The target is Si:dkey-31c13.1 from Cyprinoidei, or possibly one domain of it.

Target sequence: MAAGYIQRFPSKRCFERNFKSYVHDTMTKFVVWTKDRSFGVEDPKLGSKCIVWELQYVPFDGIPFMLVGRMVYSCHRGADKHKHQKQKRQEQLLDDSSDHSNKEKRRRLRVSKKLDCPARIYVVHLIRFPDYKIPENIPKQRKASACQLRRAIASNPSAVKFDEQYVAYFPGVDEHKKHTVVGEATEIQETVDTTVQKPIETLVDDGNTPTQDDDTNRIKQKQQKCESLLREISELTSDLHDELFLDSLTVRLKDLLEDVRCHTSHDATLPVPYTPPCKKRKCLEPLNAIPENHPSTAVEDLAVMEKQ

Starting minibinder sequence: SVEIIIELLEEARDRGITSPSQFVEFMYDYQQDNGVEISEEALQALWQIFFEYENFEDAIAAALRYFRERR

The two are predicted to dock like this:
């Protein structure tokens, strides 16, 4: 039995990589149900966002954050509400026109409901402010910290440091009701193919120039920046004592290492089974409605609840 | 527009939303469901009002008063 679980990611790319692993490991297929326009933007506007301390899938840990946007995926077998309703309406039209007897209300709807899988992946895009962490979930501390953060944003938003985080809920296998989890996904996300048009060859100017030196210099600066970040991560890691976080960090570092190896190796000798990655084949997203209001967020803001 | 945020605030109150965190999640749902987008200026004013009040019911009432005056 695999229960649903929550996982945190430092970037959209890390989430997307894990999403691909999740669907492969569980032999499932998911389609986008809803996506906020602001989900995944790189430079979110801080002044228009609310400072909060927890959300449905984001428990309080003392660090205030802002919700940038949300995305929801639905199991592809949970399916096309629009298509399902069209089919149901057509069945009723045929029944009304050809069969007018007073049939008892026998349940003829079961066939349609068997395709309505409720499994969903919920993802929130956050920005967090570790410099404003509070030790206890006390109204006075929350208000004082939020006041400092708002003042800093109003004074100079570009100087306010924050960490990006994506928090995802992945459903357990038992949440896939009404079908087996054997659906083989043959669709491939196209997200990268058109943007991967690397004009590697075009940089070969005829040495007309300082341009070549400028490109080399710019690349060198980026390399040095990456090396500096890696060194700082290494130093900070020696101070970490949270075993759970270290395990998570190790996974993320291994993923990053794999990415770098792929880009530096140019290894075309890997006999790629013929599934050219990066090509979106044809992924249908039939879904568009999710009814339930949800979550009584257990979040408590100070402003609530005063002596009645 | 100002009317959109007034309707949002009234609906949040009718649904019994009791905190800024619940309101933020509701606001995103509302915008998605109704195909609307609240301006950044309105949101900045709204969050400032929410920050100034400790009681969320009072914060909602103050926000409604603020935006109704600017209709």

Every structure and binding outcome described here comes from computational prediction rather than measurement.

The first mutant changes binder Val24 to Gln and is a far poorer predicted binder than the starting design. Val24, in helix 2, rests against target Cys50 and Leu67. A polar amide probably suits this nonpolar patch badly, although the mutant cannot be placed reliably enough to show it. The starting design remains the current lead.

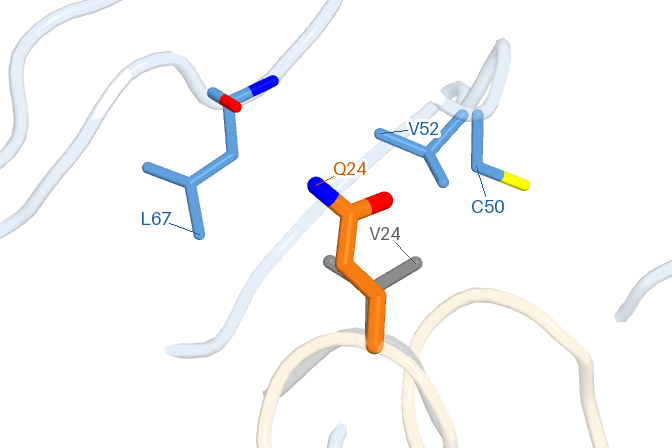
Val24 to Gln, overlaid on the earlier pose near target Cys50, Val52 and Leu67, with the old side chain gray, the new one orange and target residues blue. These views use one predicted model apiece and draw its polar contacts as dashes; the description keeps to bonds found in a majority of the models.

Combining Glu25 to Lys with Phe51 to Tyr is computed to be highly unfavorable. In the current lead, Glu25 of helix 2 lies against target Leu55 and hydrogen bonds to the Gln56 backbone, while Phe51 of helix 3 covers target Ala146 and Cys147. No dependable complex emerges, and the charge reversal, the added hydroxyl or both could be responsible.

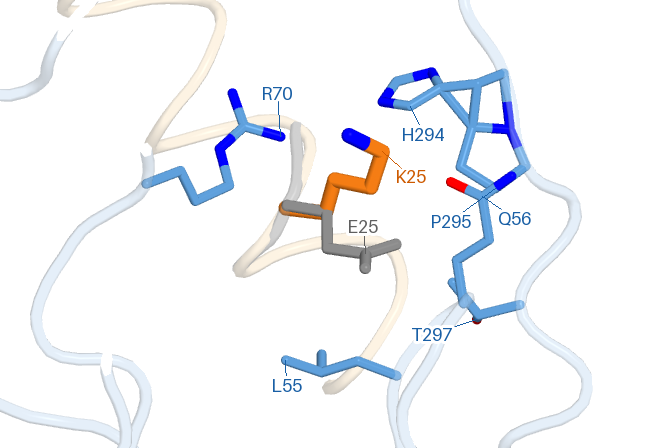
Glu25 to Lys, overlaid on the earlier pose near target Leu55, Gln56 and Arg70.

Changing Glu40 to Ala makes predicted binding much weaker. This helix 3 glutamate contacts target Ser48 and forms a salt bridge with Lys45. Alanine has neither the charge nor the reach for that pairing, which may be why the mutant finds no well-defined position on the target.

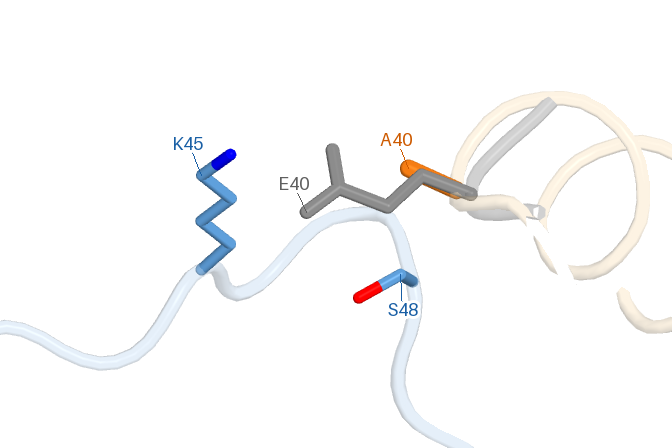
Glu40 to Ala, overlaid on the earlier pose near target Lys45 and Ser48.

A mutant carrying Glu40 to Ile and Phe56 to Leu underperforms badly in silico, and its placement is uncertain. Isoleucine offers more bulk than alanine but still no charge for target Lys45. Binder Phe56, in helix 4, has no consistent target contact, so any effect of replacing it may be indirect.

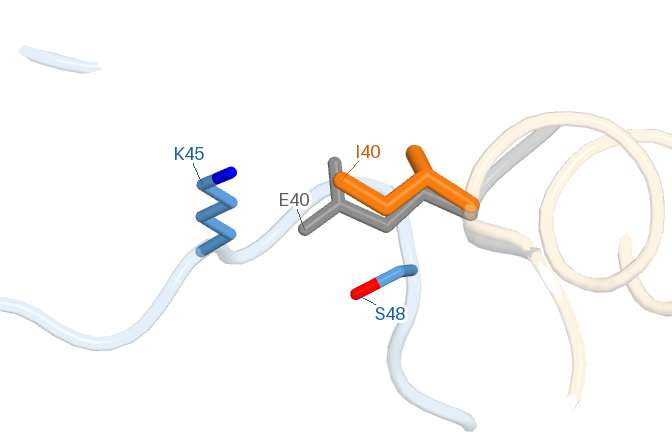
Glu40 to Ile, overlaid on the earlier pose near target Lys45 and Ser48.

For Glu40 to Gln together with Tyr53 to Trp, the predicted effect is negative. The binder shifts, and Gln40 still touches target Ser48 but lacks the salt bridge to Lys45. Neither aromatic residue at binder loop position 53 engages the target steadily. Because glutamine is close to glutamate in shape, the result suggests that charge matters at position 40, though the second substitution clouds the comparison.

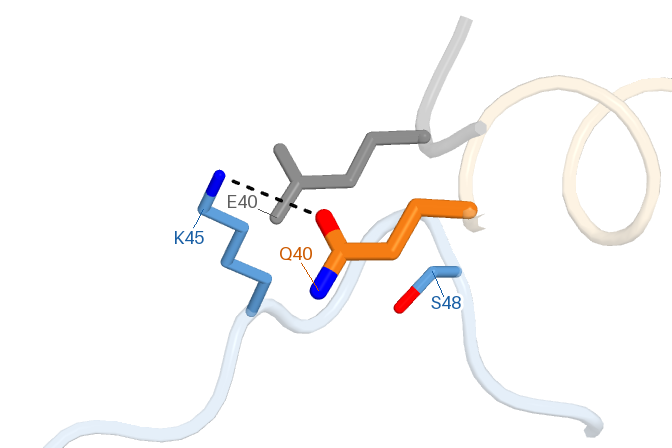
Glu40 to Gln, with target Lys45 and Ser48.

Pairing Trp47 to Asp with Glu54 to Leu gives a much poorer predicted binder, with no reliable docking arrangement. Trp47, in helix 3, spreads across target Ser48, Lys49 and Cys50 and hydrogen bonds to the Ser48 backbone, whereas binder loop residue Glu54 only grazes target Lys143. Losing the broad indole ring is the likelier cause, but it is not tested alone.

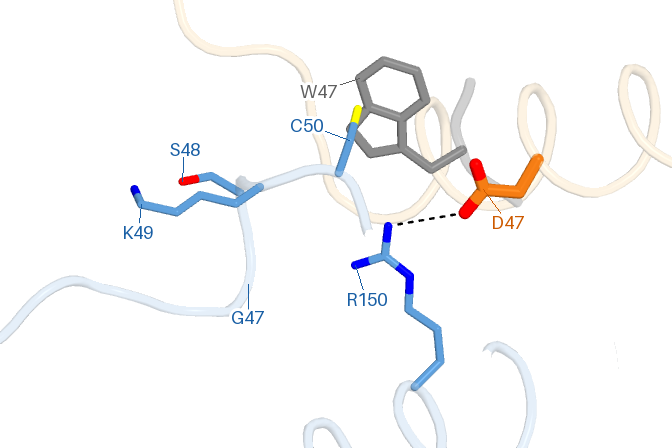
Trp47 to Asp, with target Gly47, Ser48, Lys49, Cys50 and Arg150.

With the loop substitutions Glu37 to Trp and Glu54 to Val, predicted binding is weaker. The salt bridge from Glu37 to target Arg37 disappears and the binder docks differently, with Trp37 against target Arg17 and Val54 against target Pro130. Trading charges for hydrophobic groups may both loosen the original site and encourage a competing one.

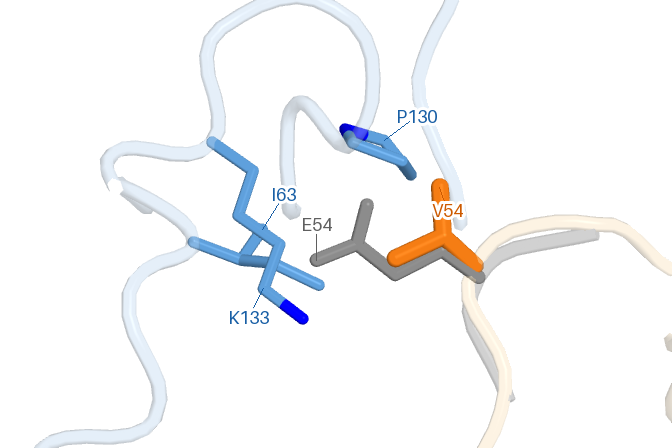
Glu54 to Val, with the binders superimposed near target Ile63, Pro130 and Lys133.

The substitution Gln44 to Glu is computed to be favorable. Both versions of this helix 3 residue sit against target Gly47 and Ser48, so its direct contacts do not explain the gain. A negative charge may suit a target loop that carries Lys45 and Lys49. The binder also shifts, and its Glu54 now forms a salt bridge with target Lys143. This mutant becomes the current lead.

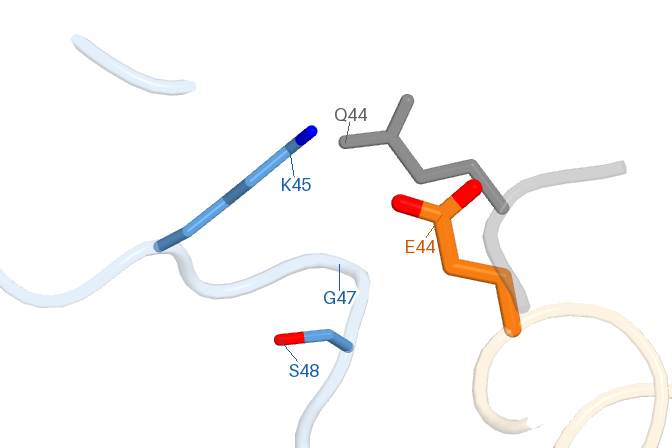
Gln44 to Glu, with target Lys45, Gly47 and Ser48.

Adding Glu37 to Leu and Asp58 to Ser has a strongly negative predicted effect and leaves no trustworthy model of the complex. Leucine cannot replace the salt bridge from Glu37 to target Arg37, while binder Asp58, in helix 4, has no lasting target contact to lose. Both mutants lacking Glu37 point to a role for its charge, but each carries another change.

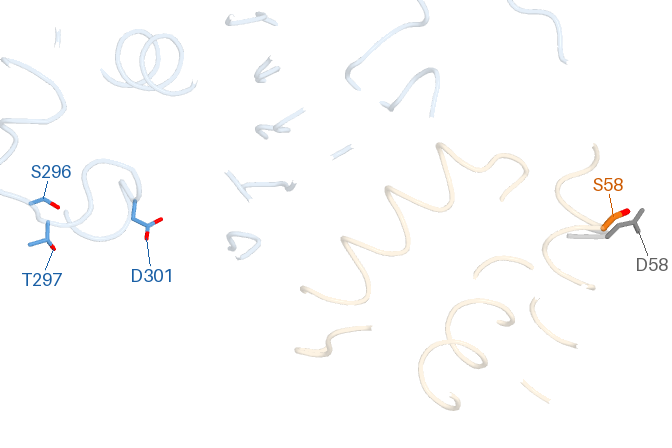
Asp58 to Ser, with target Ser296, Thr297 and Asp301.

The Glu54 to Arg mutant underperforms the current lead in silico. The salt bridge to target Lys143 is lost, and the arginine merely brushes target Asp301, Leu302 and Met305. As the binder shifts, its Phe51 also leaves target Ala146. Replacing an attraction to Lys143 with a like charge plausibly unsettles this end of the interface.

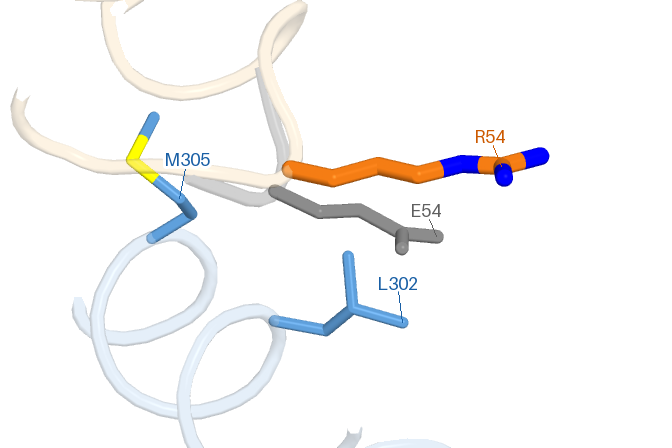
Glu54 to Arg, with the binders superimposed near target Leu302 and Met305.

Together, Val24 to Asp and Glu54 to Pro are computed to be very unfavorable. The binder relocates: Asp24 meets target Pro10, hydrogen bonds to Ser11 and pairs with Arg13, while binder Pro54 makes only glancing contacts. The valine's packing against target Cys50 and Leu67 is gone, as is the salt bridge to Lys143. Like the glutamine mutant at position 24, this fits a need for a nonpolar side chain there, though the proline may contribute.

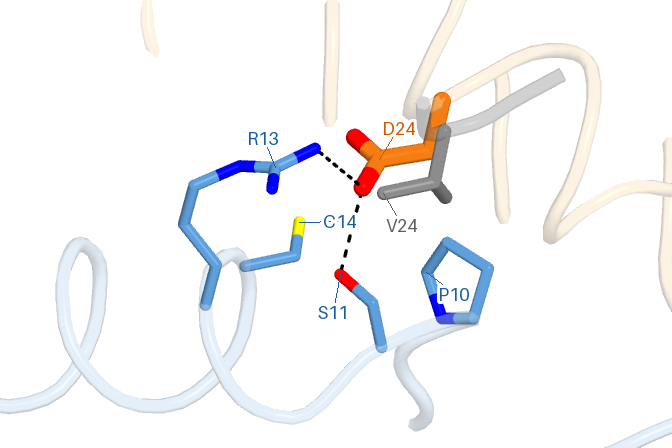
Val24 to Asp, with the binders superimposed near target Pro10, Ser11, Arg13 and Cys14.

A mutant carrying Pro20 to Asp and Glu40 to Asp outperforms the current lead in silico. In helix 2, Pro20 only skims target Cys50 and Val52, whereas Asp20 settles against Cys50. Asp40 keeps the contact with target Ser48 and the salt bridge to Lys45, supporting the idea that charge matters more than length here. The shifted binder gains a salt bridge from Asp29 to target Lys280 and loses the contact between Phe51 and target Ala146. Neither substitution can be credited alone, and both are carried forward.

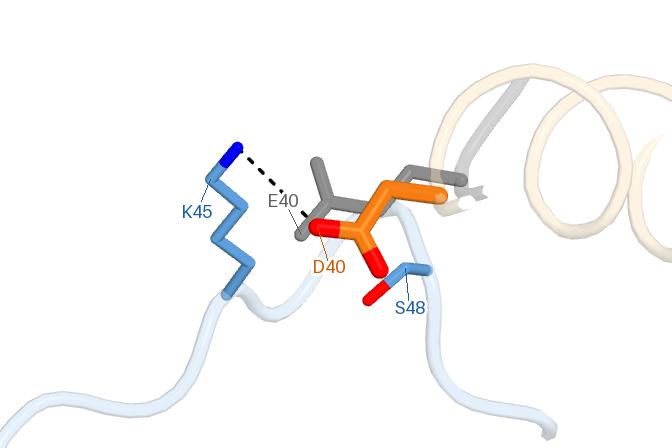
Glu40 to Asp, with target Lys45 and Ser48.

Introducing Asp29 to Trp and Tyr53 to Glu yields a poorer predicted binder. Asp29, in helix 2, pairs with target Arg70 and Lys280, but tryptophan makes only faint contact with Arg70. Binder position 53 stays at the fringe of target Lys143. With a shift in pose, binder Gln48 gains a hydrogen bond to target Arg150, while Asp20 parts from target Cys50. The lost salt bridges probably outweigh the new bond, although the substitutions are not tested separately.

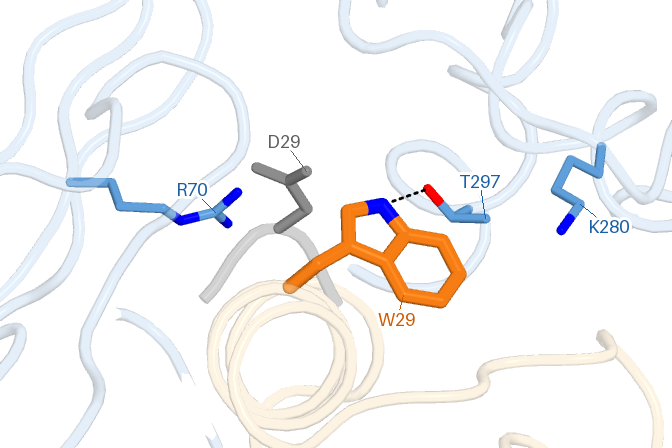
Asp29 to Trp, with target Arg70, Lys280 and Thr297.

When the substitution is Glu25 to Asp, predicted binding is far weaker. Aspartate keeps the contact with target Leu55 and the hydrogen bond to the Gln56 backbone, but gives up the packing that Glu25 has against Gln56 in the current lead. The binder shifts, and its Asp29 loses target Lys280. A side chain shorter by one methylene may pull helix 2 out of position to hold the hydrogen bond, though these modest changes only partly explain so large a loss.

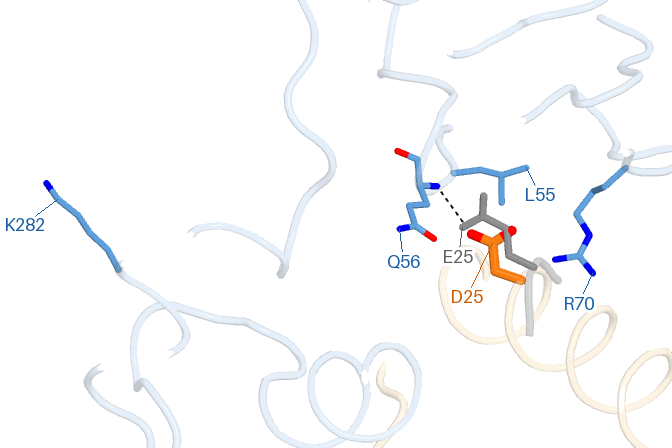
Glu25 to Asp, with target Leu55, Gln56, Arg70 and Lys282.

Combining Glu11 to Arg with Tyr28 to Phe gives a better predicted binder. Position 11, in helix 1, has no regular target contact before or after. Tyr28, in helix 2, lies against target Asp36 and Leu67 and hydrogen bonds to the backbone of Leu67 and Val68. Phenylalanine forfeits those bonds but extends the packing to target Val68 and Arg70, while binder Asp29 loses target Lys280 as the pose adjusts. The ring may seat more closely without its hydroxyl, but an indirect effect of Arg11 cannot be excluded. Both substitutions are kept.

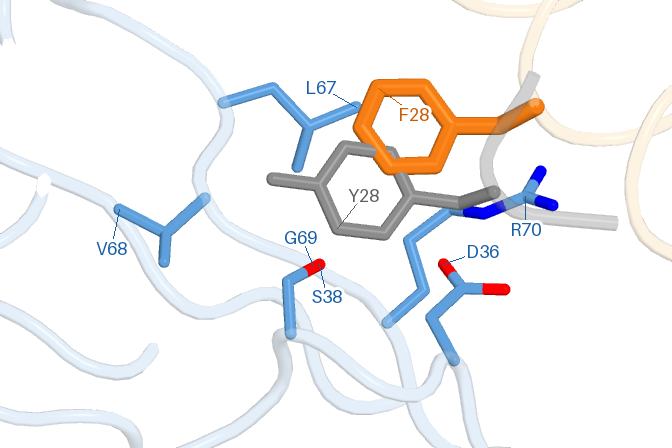
Tyr28 to Phe, with target Asp36, Leu67, Val68 and Arg70.

This mutant is the best design overall and a far better predicted binder than the start, with a confidently modelled interface. It carries Glu11 to Arg, Pro20 to Asp, Tyr28 to Phe, Glu40 to Asp and Gln44 to Glu.

Final sequence: SVEIIIELLERARDRGITSDSQFVEFMFDYQQDNGVEISDEALEALWQIFFEYENFEDAIAAALRYFRERR

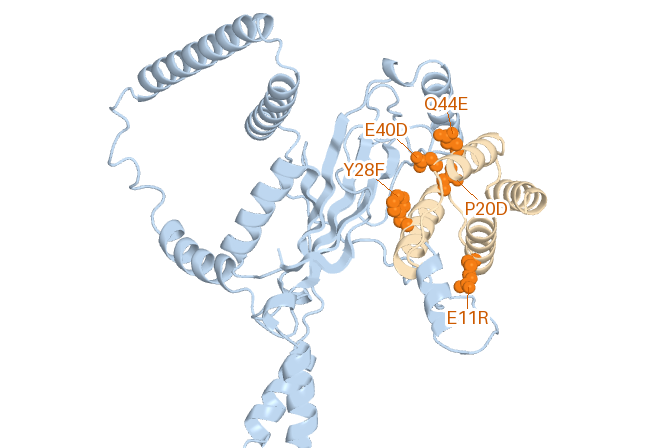
The whole final complex, with the target pale blue, the binder pale orange and the side chains that differ from the start as orange spheres.

The predictions favor a binder that presents nonpolar side chains from helices 2 and 3. Val24 meets target Cys50 and Leu67, and Phe28 lies against target Asp36, Leu67, Val68 and Arg70. Trp47 spans target Ser48 through Cys50, while Phe51 contacts target Cys147 and Arg150. Beside this packing, binder Ser21 and Glu25 hydrogen bond to the target backbone at Glu54 and Gln56 respectively, and position 25 does best with the full length of glutamate.

Around these contacts, the predictions favor acidic residues facing the target's basic ones: binder Asp29 with Arg70, Glu37 with Arg37, and Asp or Glu at position 40 with Lys45. Glutamate is also preferred to glutamine at binder position 44, and Asp20 is accommodated beside target Cys50. The changes to avoid in the binder, by these predictions, are a polar residue at position 24, a shorter acid at 25, a neutral residue at 40 and a positive charge at 54. Paired substitutions argue, less directly, against removing the aromatic ring at 47 or exchanging the acids at 29 and 37 for hydrophobic side chains.